The starting design is an 86-residue helical minibinder directed against a bacterial protein of the gamma-glutamyl-gamma-aminobutyrate hydrolase family.

Target sequence: MNRKTKPVIGITTDYKDKYYGIEKTYSTAIARHGGLPVLIPSLGSKRTLRELISNIEGLLIPGSRDMDPKHYNQKPHKKLNPMSRQRTASEFIILEQSLKNDIPVFGICGGMQFINVFFGGTLYQDIQSLLPDASSHEKGAEHIVNIFSGTYLKKIIRKNKLKVNSYHHQAINKVSKDLTISARSDDNIVEAIESEDGALVAVQWHPELENSKASASLFECFINKSAENIK

Starting binder: MKKDTEYELRSIGHNAQLAYEEEDAEELETLLDLAIEVISEAAGPDADDEQIEETAEKALALMIKGYAGIEKALELAEEFLEKHPQ

All structures here, and all judgments of whether a change strengthens, weakens or maintains binding, are computed rather than measured.

The binder sits on the target mainly through helix 1. Its Tyr7, Arg10 and His14 cover a hydrophobic patch formed by target Phe92, Leu99, Val117, Phe118 and Phe119, while its Ser11 hydrogen-bonds to target Glu96. Salt bridges flank this center, including those from binder Glu8 to target Lys100 and from binder Glu21 and Glu22 to target Arg85. Each variant is made from, and compared with, the best design so far, called the incumbent.

## Variant 1: R10K/E22L

R10K/E22L is predicted to destabilize the complex greatly. In the incumbent, binder Arg10 lies against target Phe118 and Phe119, and binder Glu22 pairs with target Arg85. Lysine lacks arginine's flat guanidinium group, and leucine cannot form a salt bridge. Either loss could matter, but the variant yields no reliable pose to examine.

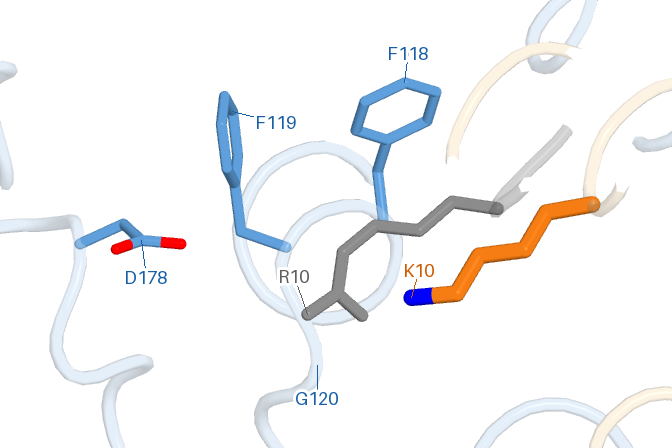
R10K near target Phe118, Phe119 and Asp178, with the old side chain gray, the new one orange and target residues blue. Here and below, any dashes link polar atoms that lie close in one sampled model; the discussion ignores those that don't recur across predictions.

## Variant 2: Y67A

Y67A is predicted to stabilize the complex, and this variant becomes the incumbent. On binder helix 4, Tyr67 only grazes target Asn73, whereas alanine packs against target Tyr72. The smaller side chain probably lets the helix settle more closely against the target.

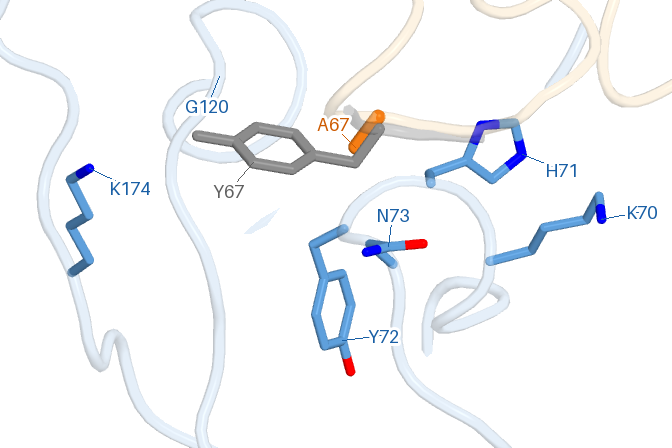
Y67A beside target His71, Tyr72 and Asn73.

## Variant 3: Y7F

With Y7F, the design is predicted to bind more weakly, so tyrosine stays. Both rings pack from helix 1 against target Leu99 and Phe119, and the contacts do not explain the difference. The hydroxyl appears useful even without an identified hydrogen-bond partner.

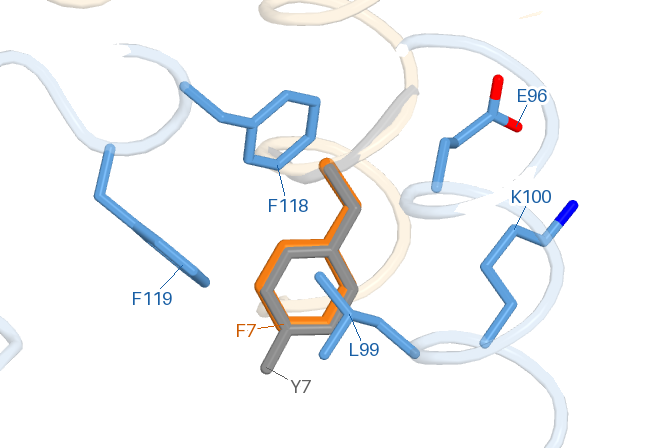
Y7F beside target Leu99, Lys100 and Phe119.

## Variant 4: L18I/A68D

The L18I/A68D variant is predicted to bind more tightly, and both changes are carried forward. Binder Ile18 touches the same target residues as leucine did: His71, Thr88 and Ala89. On helix 4, where Ala68 had no lasting contact, the binder's new Asp68 hydrogen-bonds to target Asn73. That bond is a plausible source of the gain, although neither change is tested alone. The pair succeeds even though binder Arg10 now lies near the similarly charged target Lys177.

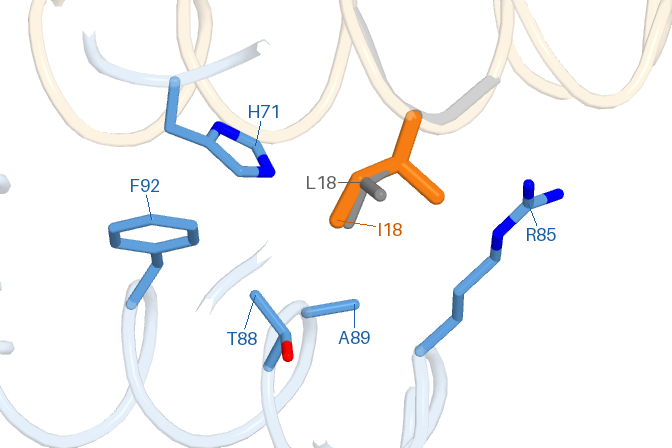
L18I among target His71, Thr88 and Ala89.

## Variant 5: S11F/E71K

S11F/E71K is predicted to destabilize the complex severely, leaving no trustworthy binding arrangement. Phenylalanine cannot reproduce the hydrogen bond from binder Ser11 to target Glu96, and its bulk may crowd the interface. Binder Glu71, on helix 4, only brushes target Phe119 and Gly120, but its charge reversal could also contribute.

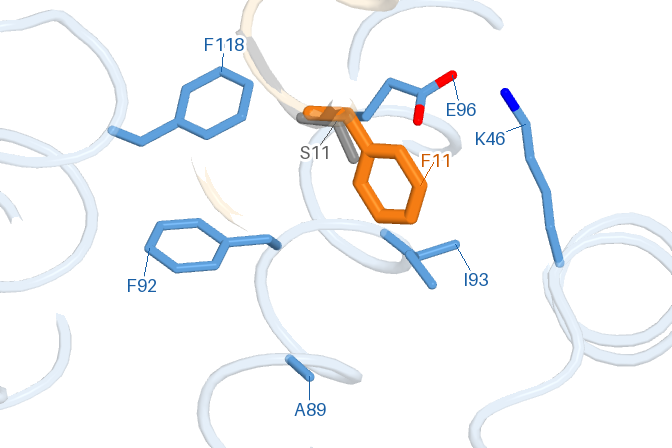
S11F laid onto the earlier design's pose, near target Phe92, Ile93 and Glu96.

## Variant 6: Y7E

The Y7E variant is predicted to bind far more weakly and cannot be placed with confidence. The incumbent's Tyr7 rests against target Leu99, Lys100 and Phe119. Glutamate would bring a charge to this largely nonpolar surface, probably losing both ring packing and favorable contact with water.

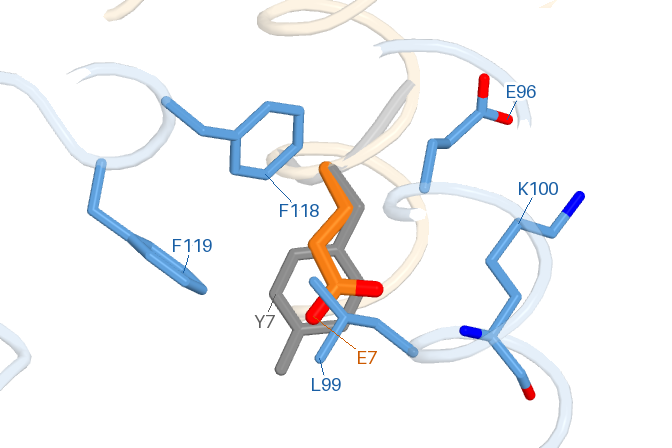
Y7E laid onto the earlier design's pose, near target Leu99, Lys100 and Phe119.

## Variant 7: H14Y/E71N

H14Y/E71N leaves predicted binding about the same, and the incumbent stands. Like histidine, binder Tyr14 packs against target His71, Phe92 and Phe118 and hydrogen-bonds to the backbone of target Val117 and Phe118. It gives up the hydrogen bond to target His71 and the packing on Val117, while binder Asn71 loses the faint contacts of glutamate. Binder Tyr7 and Arg10 gain interactions with target Phe118, so gains may offset losses.

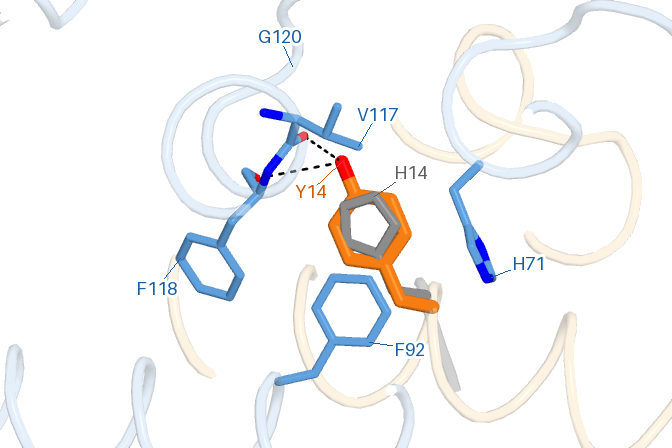
H14Y among target His71, Phe92, Val117 and Phe118.

## Variant 8: L34Q

L34Q is predicted to have little effect on the complex and is not retained. Leu34, on binder helix 2, leans against target Lys46, which glutamine scarcely reaches. This packing seems to contribute little.

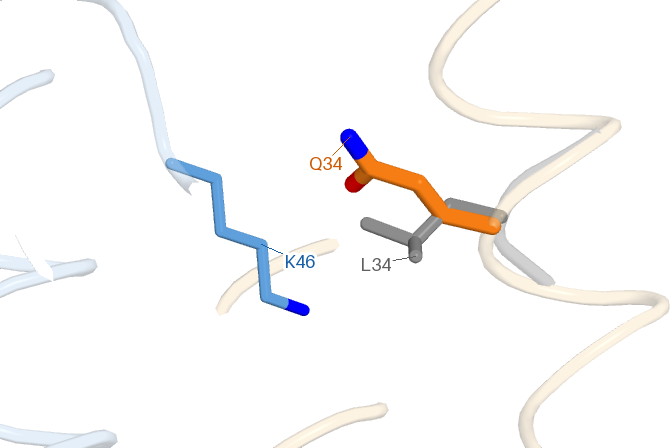
L34Q beside target Lys46.

## Variant 9: Y7N/D68H

Y7N/D68H is predicted to destabilize the complex greatly, and no dependable pose emerges. Asparagine is small and polar, a poor substitute for the binder's Tyr7 ring against target Leu99, Lys100 and Phe119. The second change removes the binder aspartate that hydrogen-bonds to target Asn73. Their separate costs cannot be resolved.

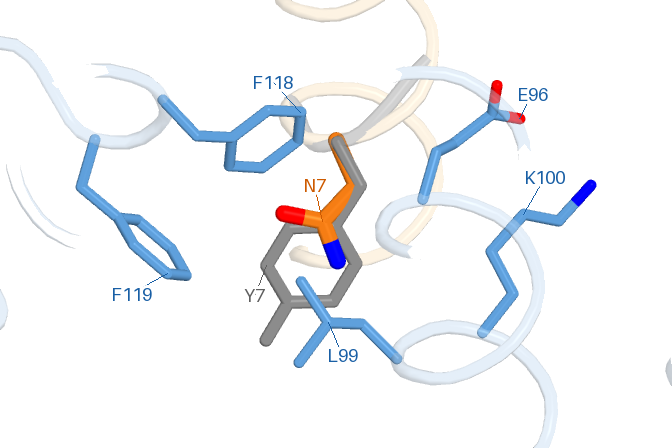
Y7N laid onto the earlier design's pose, near target Leu99, Lys100 and Phe119.

## Variant 10: E8Q

With E8Q, the design is predicted to bind much more weakly. In the incumbent, binder Glu8 forms salt bridges with target Lys46 and Lys100, despite lying near the acidic target Glu96. Glutamine keeps only the packing against Glu96. Further along helix 1, Ser11 loses its hydrogen bond to that same residue, and binder His14 loses its packing on target Val117 and its bond to the target Phe118 backbone. Because glutamine is nearly the same size as glutamate, the charge probably anchors this stretch of helix.

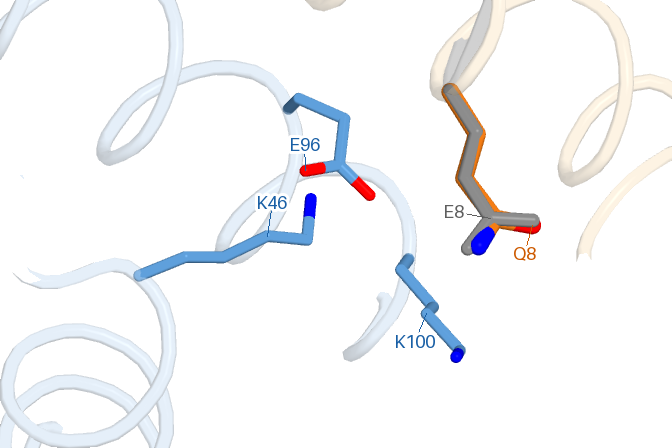
E8Q among target Lys46, Glu96 and Lys100.

## Variant 11: D4N/S11V

D4N/S11V is predicted to destabilize the complex strongly. Binder Val11 adds packing against target Phe92, Ile93 and Phe118 but has no hydroxyl to offer target Glu96. Binder Asn4 hardly reaches target Lys100, against which aspartate packed. The binder's Glu8 also stops packing on that lysine, and its His14 loosens from target Val117 and Phe118. Whichever change is responsible, the added hydrophobic contact does not appear to compensate.

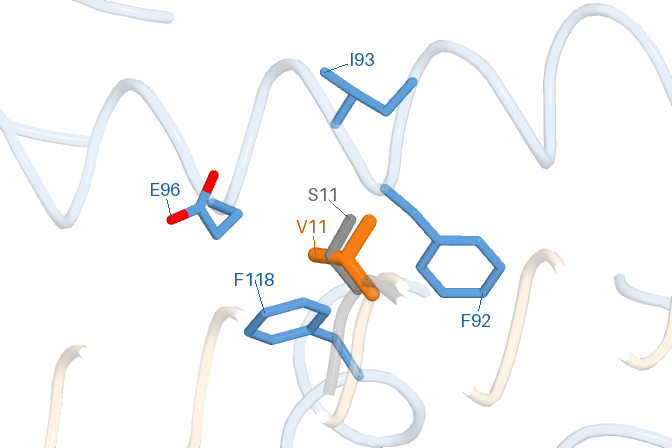
S11V among target Phe92, Ile93, Glu96 and Phe118.

## Variant 12: G66W

The G66W variant is predicted to bind far more weakly. Gly66, in the binder loop before helix 4, lightly touches target Lys70. Tryptophan finds no stable contact, the pose shifts, and binder Glu8 loses its salt bridge to target Lys46. The loop may need glycine's small size or its unusual backbone freedom.

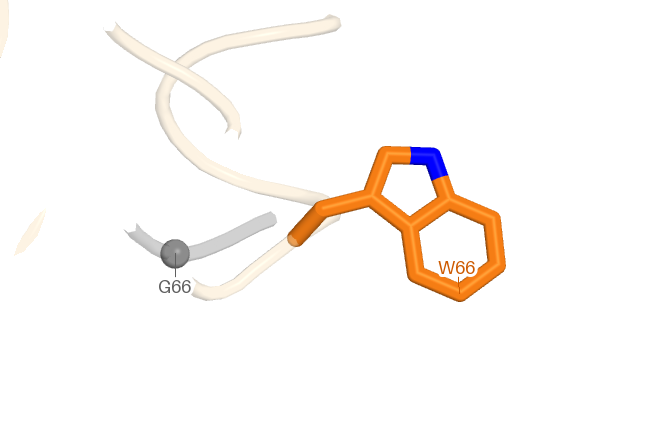
G66W with the old binder laid onto the new pose and no target residue close enough to draw.

## Variant 13: S11R

S11R is predicted to destabilize the complex severely. Arginine might seem a natural partner for target Glu96, to which binder Ser11 hydrogen-bonds, yet no convincing pose results. The likely reason is that the site has too little room for a long side chain, however suitable its charge.

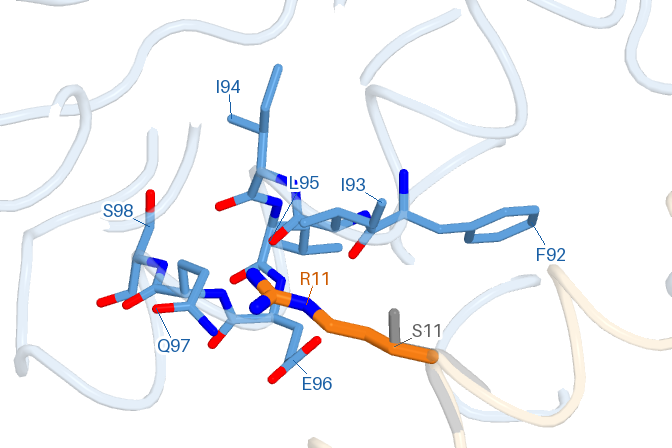
S11R laid onto the earlier design's pose, near target Phe92, Ile93 and Glu96.

## Variant 14: Y7M

With Y7M, the design is predicted to bind much more weakly. Methionine keeps contact with target Phe119 and reaches Phe118, but leaves target Leu99 and Lys100. Binder Asp4 and Glu8 also lose their packing on that lysine. Hydrophobicity alone seems insufficient, and tyrosine's rigid ring may help seat this end of helix 1.

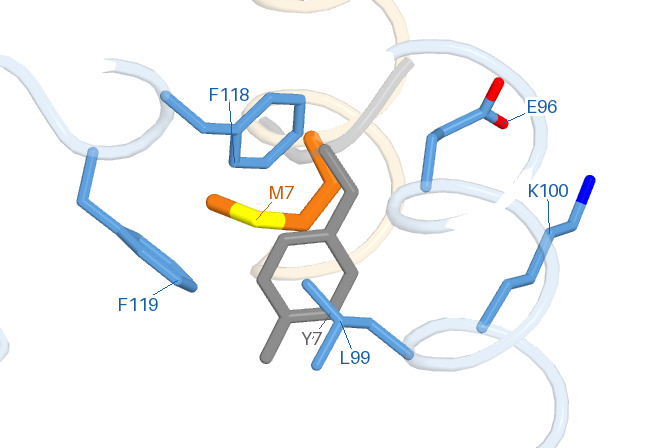
Y7M near target Leu99, Lys100, Phe118 and Phe119.

## Variant 15: K65N

K65N leaves the predicted stability of the complex essentially unchanged, and lysine is kept. Neither side chain at this position on binder helix 3 makes a persistent target contact, which fits the neutral result.

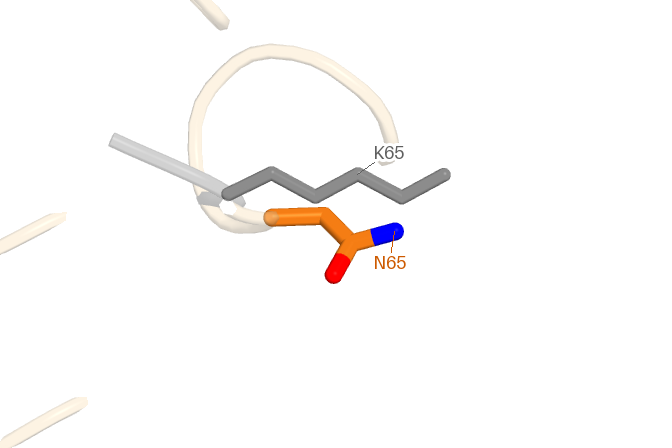
K65N, with no target residue close enough to draw.

## Variant 16: Q17I

The Q17I variant is predicted to bind more tightly and becomes the incumbent. On binder helix 1, Gln17 packs against target Lys70 and hydrogen-bonds to target His71, whereas isoleucine packs against both. Binder Ala67 gains packing on target His71, binder Asp68 does so on target Asn73, and binder Arg10 no longer lies near target Lys177. A closer nonpolar fit, extending to helix 4, probably outweighs the lost hydrogen bond.

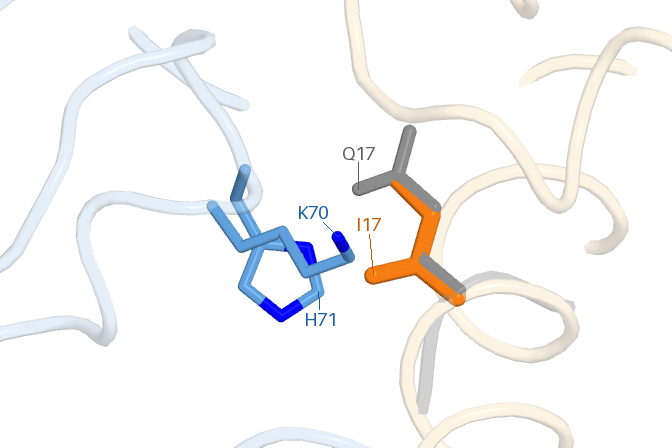
Q17I beside target Lys70 and His71.

## Variant 17: R10M

R10M is predicted to destabilize the complex. Binder Arg10 spans target Phe118 and Phe119, while methionine reaches only Phe118. Far along the helix, binder Glu22 also loses its salt bridge to target Arg85. Arginine's length and flat tip may suit these neighboring rings, a reading compatible with the earlier variant containing R10K.

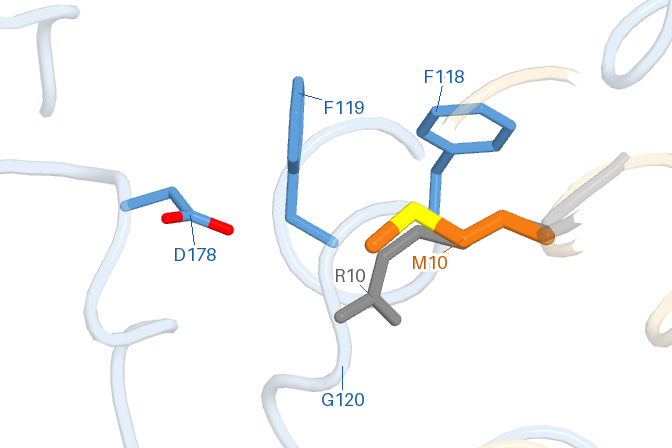
R10M beside target Phe118 and Phe119.

## Variant 18: E6K

E6K is predicted to leave binding much as it was, so the incumbent is retained. Glu6, on binder helix 1, lies near the similarly charged target Asp178. Lysine removes that pairing but forms no lasting contact of its own, and the neutral result suggests that the repulsion costs little.

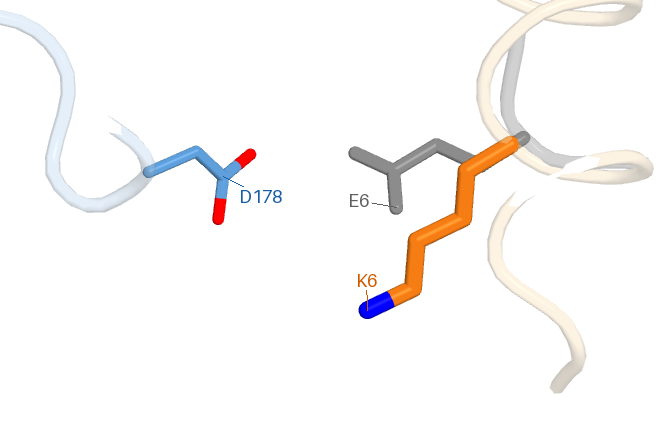
E6K near target Asp178.

## The resulting design

The best design overall carries Q17I/L18I/Y67A/A68D. It is predicted to bind far more tightly than the start, and its interface is modelled with confidence.

Final binder: MKKDTEYELRSIGHNAIIAYEEEDAEELETLLDLAIEVISEAAGPDADDEQIEETAEKALALMIKGADGIEKALELAEEFLEKHPQ

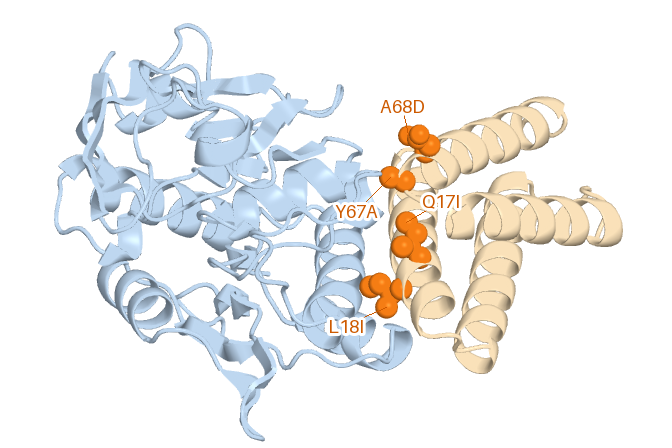
The whole final complex, with the target pale blue, the binder pale orange and side chains that differ from the start as orange spheres.

The predictions favor a binder whose first helix carries the interface. They prefer tyrosine at position 7 against target Leu99 and Phe119, glutamate at 8 between target Lys46 and Lys100, arginine at 10 across target Phe118 and Phe119, and a small hydrogen-bonding serine at 11 facing target Glu96. Binder position 14 accommodates histidine or, at least alongside E71N, tyrosine. Further along, the favored design has branched nonpolar residues at 17 and 18 around target His71, and keeps glutamates at 21 and 22 beside target Arg85, although neither glutamate is tested alone.

On binder helix 4, the predictions favor a small residue at 67 and, together with Ile18, an aspartate at 68 to meet target Asn73. Binder positions 6, 34 and 65 tolerate the substitutions tried. The changes they disfavor are replacing the binder's Tyr7 or Arg10, neutralizing its Glu8, and adding bulk at its Ser11 or loop Gly66.